The surface this binder covers on the Actinomycetes HTH gntR-type domain-containing protein combines hydrophobic side chains on helices, several arginines, and a glycine-containing turn between strands that leaves backbone groups open for hydrogen bonding.

Target sequence: MIIYGPWVSIELDATRPKWRQVAEILRARIADGTYPPGSRIPAVVTLSAEFGIALVTAQKVTRALRDEGLIRTEIGMGSYVTGLPPR

The starting design, a 90-residue minibinder: QSYPEMLGEVADELEKNKNSIPAMKKLLRKAENLFDNRIYFVEKGLKAHPELSKKTQKAIEKAADKALAKGARDWAKYKKRYDALVAASQ

In silico complex, binder last:
């Protein structure tokens, strides 16, 4: 089983907050359907590894997306894009 | 059971099962979910206890984040071992 993720080397601008840049990237992936409604986004530990950010920074990214209503997090599970998946 | 204790238990289970591909796969996923669930075990838990002082809330958050950082380091170690076991099995 091969899982194709959105994870490509991404260069972040060192002169601006990394968490805001990562949040914008994830918002764009939600908006363009890379992460469809109802799908799981990468775990915070995976985001930390892929973007070269501290775990607490990855938590800040997902917190921002959650506060905006773009994702929901289920106890015992990961974080999911809000809305219904395609039938 | 506290969030730091939950994180420590998963790391202990990973060590006990470090030679089993199916067990490590499940445990690594459990750890990933537990990292994602900080909101439930820390943030919502603190909101449920507004009688706690800000100093106490901050101490709880700090302890949780310290345990998270250690948990992430443990996860990375076992993920690397898991990937090596999978590669060797192919």
């Amino acid at each position: 089983m091969i899982i194709y993720g959105p994870w490509v080397s991404i260069e972040l601008d060192a002169t601006r907050p990394k968490w805001r840049q990562v949040a914008e990237i994830l918002r764009a992936r939600i908006a363009d359907g890379t992460y469809p409604p109802g799908s799981r986004i990468p775990a915070v530990v995976t985001l930390s590894a892929e973007f070269g950010i501290a775990l607490v920074t990855a938590q800040k990214v997902t917190r921002a997306l959650r506060d905006e209503g773009l994702i929901r997090t289920e106890i015992g599970m990961g974080s999911y894009v809000t809305g219904l998946p395609p039938r | 059971q506290s969030y730091p204790e939950m994180l420590g238990e998963v790391a202990d289970e990973l060590e006990k099962n470090k030679n089993s591909i199916p067990a490590m796969k499940k445990l690594l996923r459990k750890a990933e979910n537990l990292f994602d669930n900080r909101i439930y075990f820390v943030e919502k838990g603190l909101k449920a206890h507004p009688e706690l002082s800000k100093k106490t809330q901050k101490a709880i958050e700090k302890a949780a984040d310290k345990a998270l950082a250690k948990g992430a380091r443990d996860w990375a170690k076992y993920k690397k071992r898991y990937d090596a076991l999978v590669a060797a099995s192919q």

All structures and binding effects here come from computation, not experiment.

The hydrophobic patch includes target V44, V45, L55 and V56, the arginines are R40, R63 and R66, and the turn lies around I75 and G76. Binder helix 2 makes most of the starting contacts, while helix 3 reaches target V45 and L55. Each mutant is built on and compared with the template, meaning the best design so far. Changes always refer to the binder.

N33→V/I39→S scores far below the starting template. In the template's helix 2, N33 hydrogen-bonds to target R40 and the G76 backbone, and binder I39 rests against target R66. The mutant cannot be placed reliably. Valine cannot make those hydrogen bonds and serine offers little nonpolar surface, so either change could be responsible.

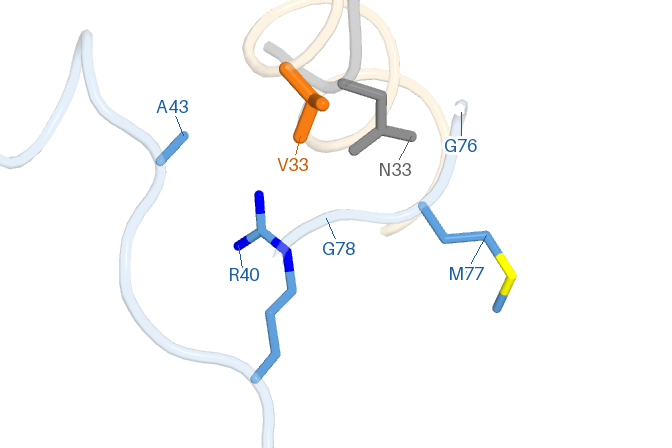
N33→V, with the old side chain in gray, the new one in orange, and target residues including R40, G76 and M77 in blue. Dashes in these pictures mark polar contacts in a single prediction; the text follows the consensus of the predictions, so the two can differ.

R29→E/N33→I/F35→H is expected to be a much weaker binder, and its position on the target is uncertain. Glutamate ought to relieve the repulsion between binder R29 and target R40. Any benefit is presumably outweighed by losing the binder's N33 amide, or by making F35, which covers target V45, more polar.

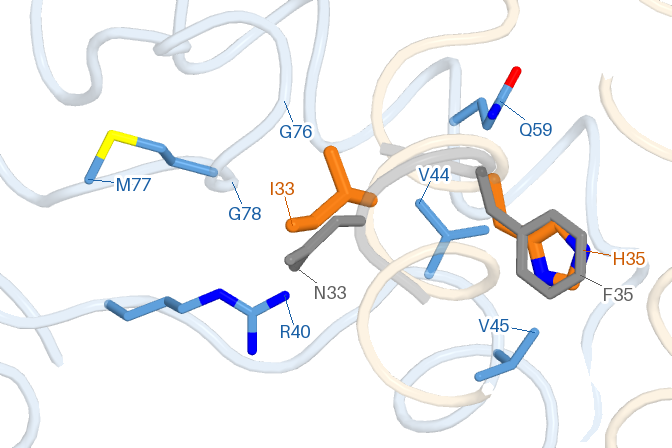
N33→I and F35→H near target R40, V45, Q59 and G76.

N37→A/I39→Q scores below the template. Binder N37 hydrogen-bonds to the backbone of target E74, G76 and M77, whereas alanine only grazes the turn. The new glutamine reaches target R63 and hydrogen-bonds to R66, but binder Y40 loses its hold on target T73. A looser grip around the turn is a plausible cause.

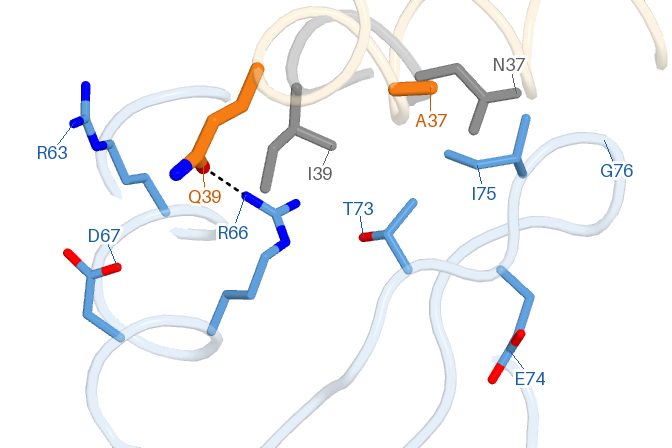
N37→A and I39→Q with target R63, R66 and T73 through G76.

With D36→V/N37→R/Y40→T, the design falls far below the template, and no dependable complex emerges. Binder D36 normally pairs with target R40 and hydrogen-bonds to the V44 backbone, while binder N37 and Y40 hold the turn and adjoining strand. The mutant disturbs all of this and brings extra positive charge to an arginine-rich surface.

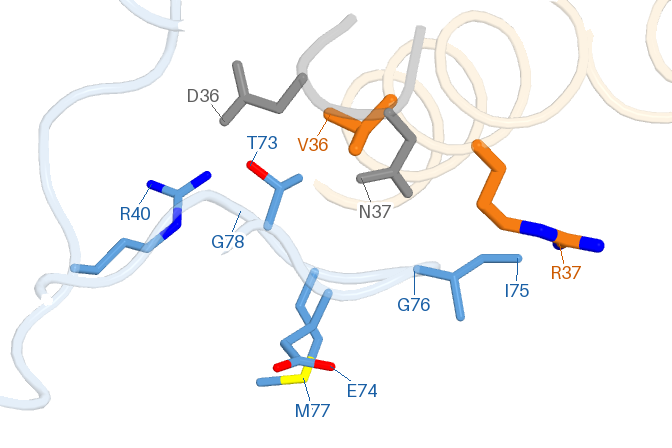
D36→V and N37→R, overlaid on the template's pose, beside target R40 and T73 through G78.

A72→V/W75→I, in helix 3, is predicted to bind far more weakly. Binder A72 just brushes target V45 and L55, and binder W75 lies against that valine. With no trustworthy placement for the mutant, crowding from the larger residue at 72 and loss of the aromatic ring at 75 both remain possible explanations.

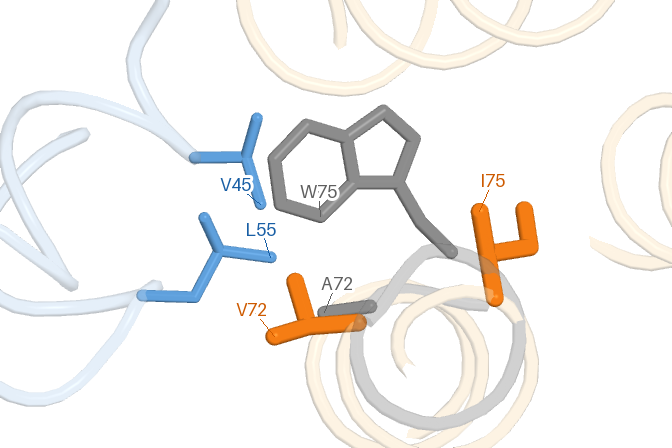
A72→V and W75→I on the template's pose, facing target V45 and L55.

D36→W/Y40→Q/W75→F also scores far below the template, without a convincing binding mode. A bulky indole seems ill suited to the spot where binder D36 accepts a hydrogen bond from the target backbone. However, the tyrosine ring against target T73, E74 and I75 goes too, and the ring on target V45 shrinks.

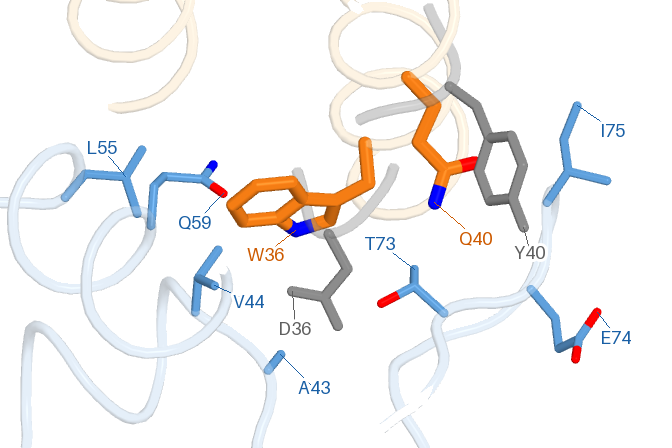
D36→W and Y40→Q superimposed on the template's pose, with target A43, V44, T73 and I75.

I39→R/Y40→F is expected to be a much weaker binder, and the model cannot settle where it sits. Arginine at binder 39 would probably be repelled by target R66, which the isoleucine touches. Phenylalanine keeps the ring but lacks the hydroxyl for hydrogen bonding to the target T73 backbone.

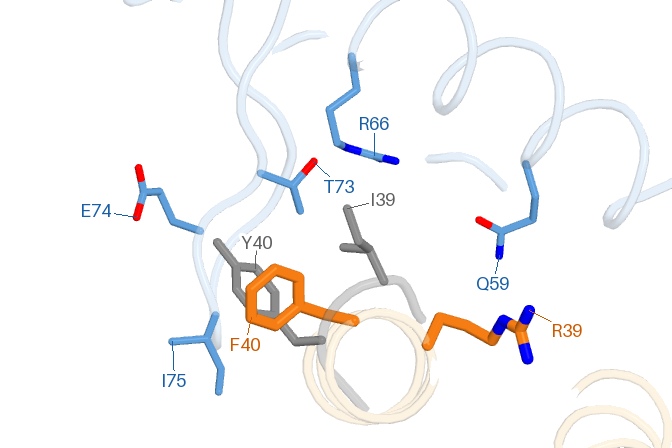
I39→R and Y40→F placed on the template's pose near target R66, T73 and I75.

N37→D/I39→V scores above the template, so both changes carry forward. The aspartate keeps contact with target I75 and the hydrogen bond to the G76 backbone, though not those to E74 and M77. The valine still touches target R66 and adds T73. Elsewhere, binder D36 gains contact with target V44 and a hydrogen bond to S79, and binder E43 settles against target R63. A smaller hydrophobe may seat the helix better, and an added acid may suit this basic surface, but the two effects are not separated.

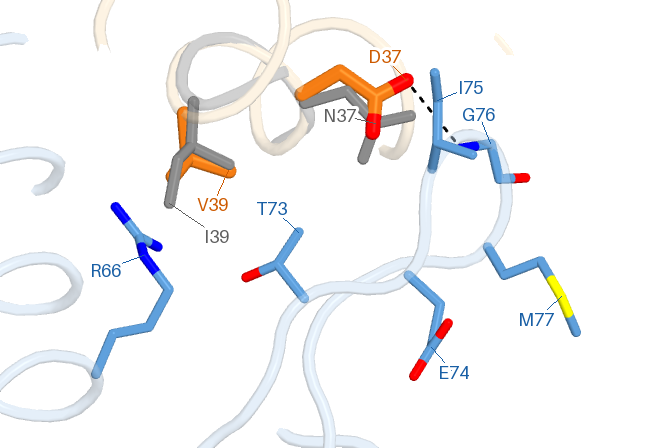
N37→D and I39→V against target R66 and T73 through M77.

N33→D/D37→E/L68→Q comes in below this new template. Binder D33 forms a salt bridge with target R40 but gives up the asparagine's contacts with target G76 and M77. Binder E37 keeps the aspartate's contacts, and Q68 stays on target L55 while adding a hydrogen bond to Q59. The losses seem to matter more, and they extend to the bond from binder D36 to target S79 and the contact of binder V39 with target T73.

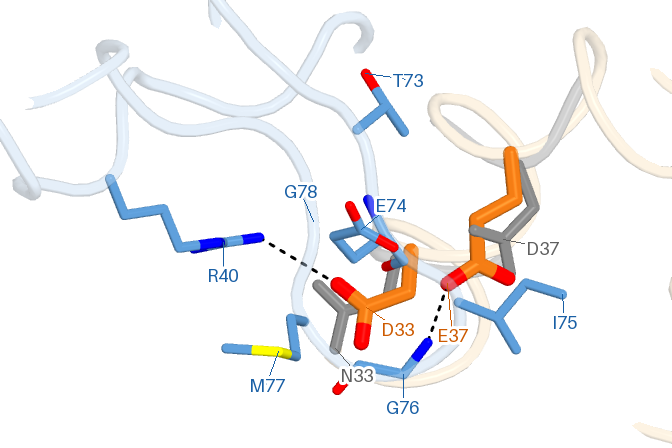
N33→D and D37→E around target R40, I75, G76 and M77.

For D36→L/R38→Y/A72→S, predicted binding is far weaker, with no well-defined complex. Leucine resembles aspartate in shape but cannot hydrogen-bond to target S79 or the V44 backbone. That is a likely cost, although replacing binder R38, which leans on target Q59, or binder A72 may contribute.

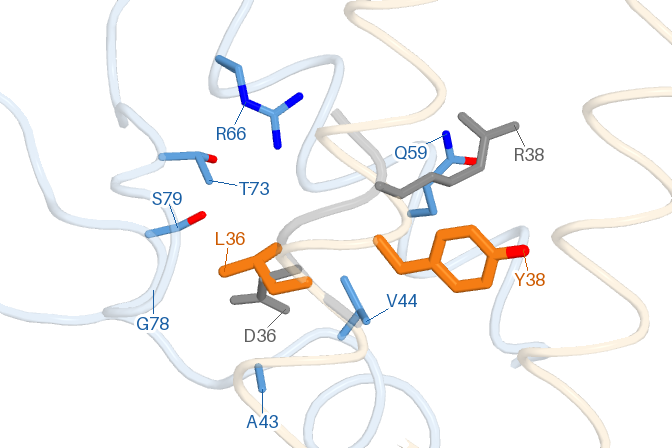
D36→L and R38→Y with target A43, V44, Q59 and S79.

Y40→L/W75→I scores below the template. The leucine touches target R66, T73 and I75 but lacks the tyrosine's hydrogen bond, and the new isoleucine makes no lasting contact where tryptophan covered target V45. The binder shifts, bringing its E32 to target V45 and T46 while its F35 and R38 let go of target Q59. Aliphatic side chains apparently do not make up for this pair of aromatics.

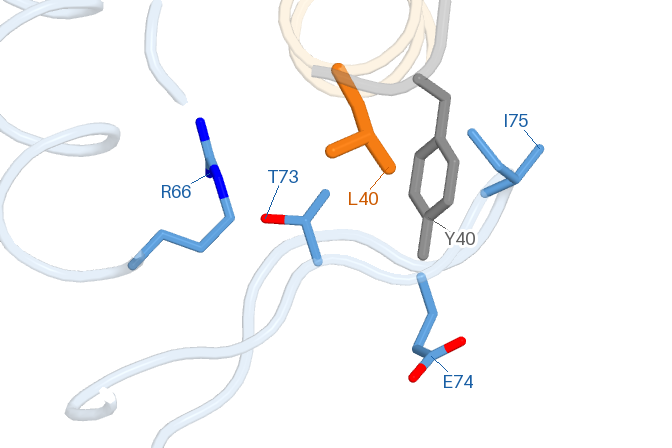
Y40→L beside target R66, T73, E74 and I75.

E32→Y/E43→R is expected to be a far weaker binder and has no reliable docked arrangement. In the template, binder E32 sits against target A43, and binder E43 forms salt bridges with target R63 and R66. Reversing that charge probably turns attraction into repulsion, while the tyrosine adds bulk and removes another acid.

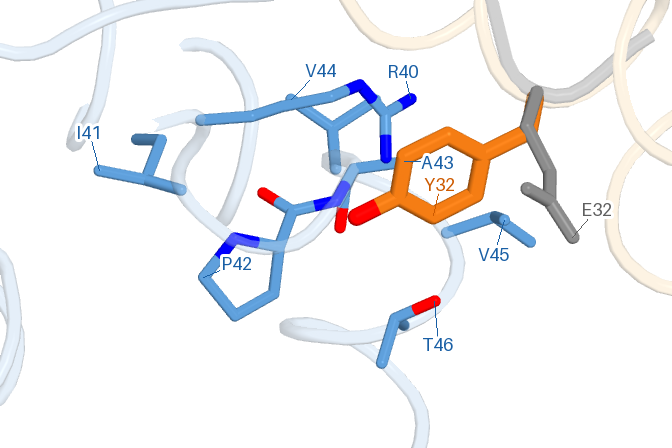
E32→Y overlaid on the template's pose, along target R40 through T46.

R29→E/F35→R/F41→Q scores far below the template, and its placement is unresolved. Binder F35 and F41 cover target V45 and I75 respectively, and polar replacements are poor partners for those hydrophobes. Removing the like charge near target R40 is not enough to rescue the combination.

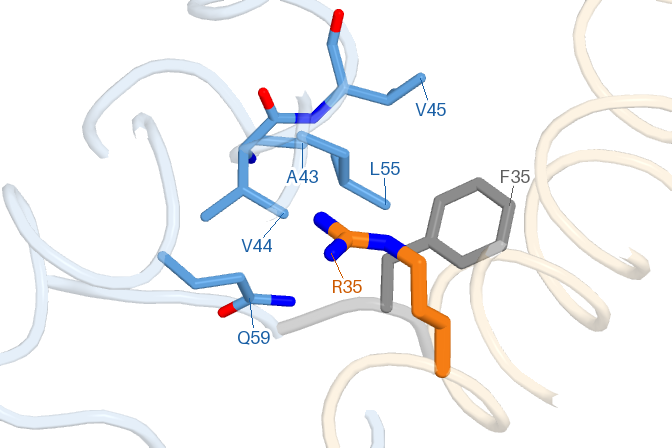
F35→R on the template's pose, near target V45, L55 and Q59.

R29→K/D74→E/W75→Y lands far below the template as well. Lysine keeps a positive charge near target R40, binder position 74 stays off the interface, and tyrosine still meets target V45. Binder N33 loses its contacts with target R40 and M77, binder E32 moves from target A43 to V45, and binder F35 and A72 pick up target L55. The loosening at binder N33 may matter, but the contacts do not readily explain so large a drop.

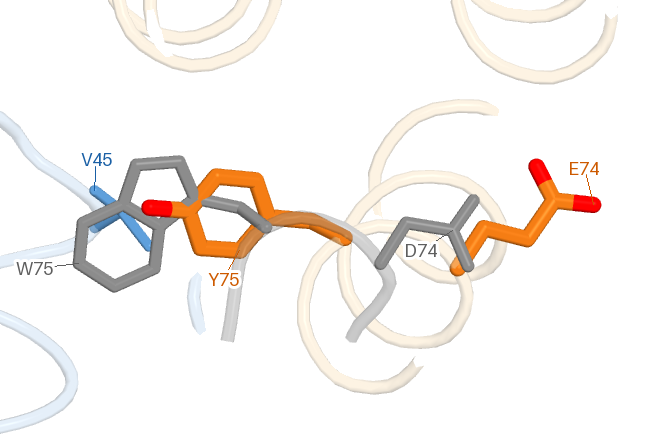
W75→Y and D74→E with target V45.

D12→K/R38→A/W75→Y is expected to be a stronger binder and becomes the template, with all three changes retained. Binder position 12, in helix 1, has no persistent target contact before or after. Alanine gives up the arginine's contact with target Q59, and tyrosine stays on target V45. The binder shifts so that its F35 reaches target L55 and its V39 meets target V44 and L55, at the cost of hydrogen bonds to target Q59 and S79. Trimming binder R38 may allow closer hydrophobic packing. That is an inference, but W75→Y also appears in the previous mutant, so it does not guarantee a gain.

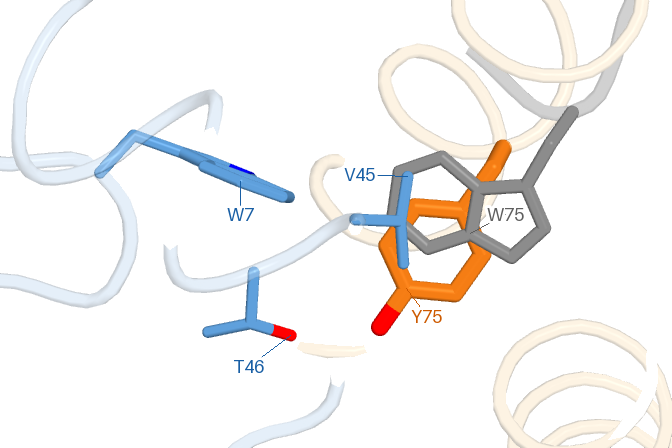
W75→Y among target W7, V45 and T46.

E43→D/E61→F scores about level with the template, which stays as it is. The shorter acid trades a salt bridge with target R66 for one with R63, and touches target Q59 without the former hydrogen bond. In helix 3, phenylalanine rests on target V56 just as glutamate does. Similar contacts fit the similar outcome.

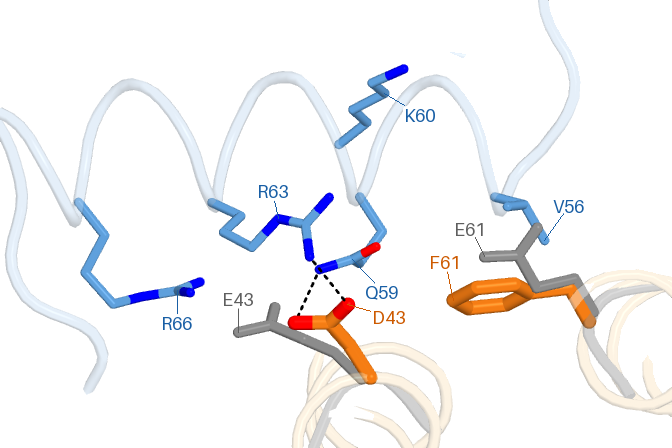
E43→D and E61→F with target V56, Q59, R63 and R66.

R29→W/Y40→Q/Y75→L is predicted to be a weaker binder than the template. Tryptophan lies against target R40 without the charge repulsion, binder D36 gains a salt bridge to that arginine, and leucine maintains contact with target V45. The glutamine, however, only skims the surface where tyrosine fits against target R66, T73 and I75, which may be the main cost.

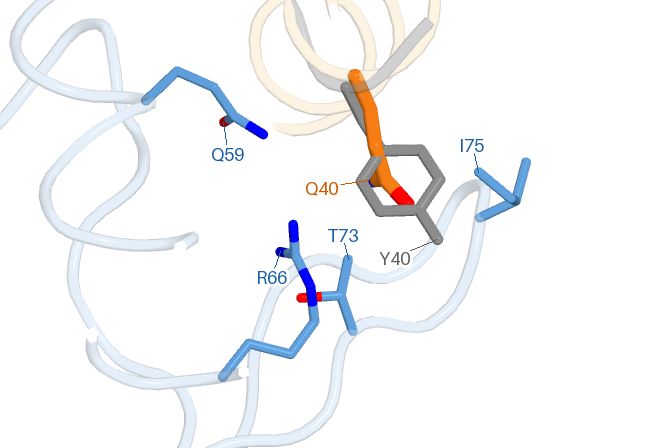
Y40→Q near target Q59, R66, T73 and I75.

The best design overall carries D12→K/N37→D/R38→A/I39→V/W75→Y. It scores far above the start, and its interface is predicted with confidence.

Its sequence: QSYPEMLGEVAKELEKNKNSIPAMKKLLRKAENLFDDAVYFVEKGLKAHPELSKKTQKAIEKAADKALAKGARDYAKYKKRYDALVAASQ

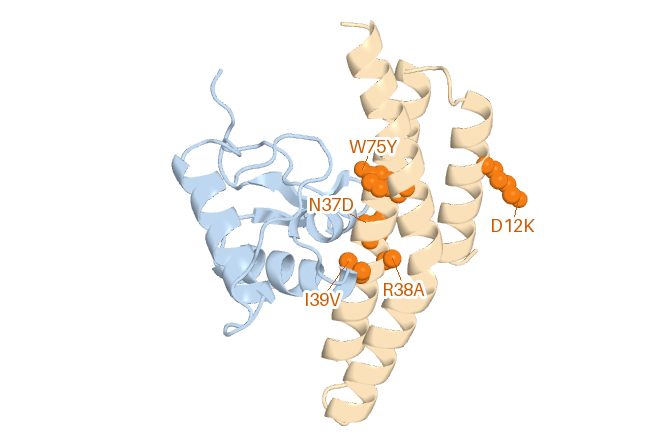
The whole final complex, with the target in pale blue, the binder in pale orange, and side chains that differ from the start as orange spheres.

For this target, the predictions favor a helix that meets exposed backbone with short polar side chains, hydrophobes with nonpolar ones, and arginines with acids. Every mutant combines changes, so preferences at single positions are inferred. Binder N33 links target R40 to the G76 backbone, binder D36 hydrogen-bonds to the target V44 backbone, and binder D37 holds the turn. Binder E32 pairs with target R40, and binder position 43 appears to accept either acid opposite target R63 and R66.

The favored nonpolar contacts come from binder F35 over target V45 and L55, a compact valine at binder 39, and tyrosine at binder 40 against target R66, T73 and I75. Helix 3 completes the cover, with binder L68 on target L55, an aromatic at binder 75 on target V45, binder D65 hydrogen-bonding to the target L55 and V56 backbone, and binder K79 against target W7. Binder 38 does not need a long side chain.

The predictions disfavor combinations that put hydrophobes at binder 33 or 36, put polar or charged residues at 35 or 39, replace the tyrosine at 40, or bring arginine to 37, 39 or 43, facing an already positive surface.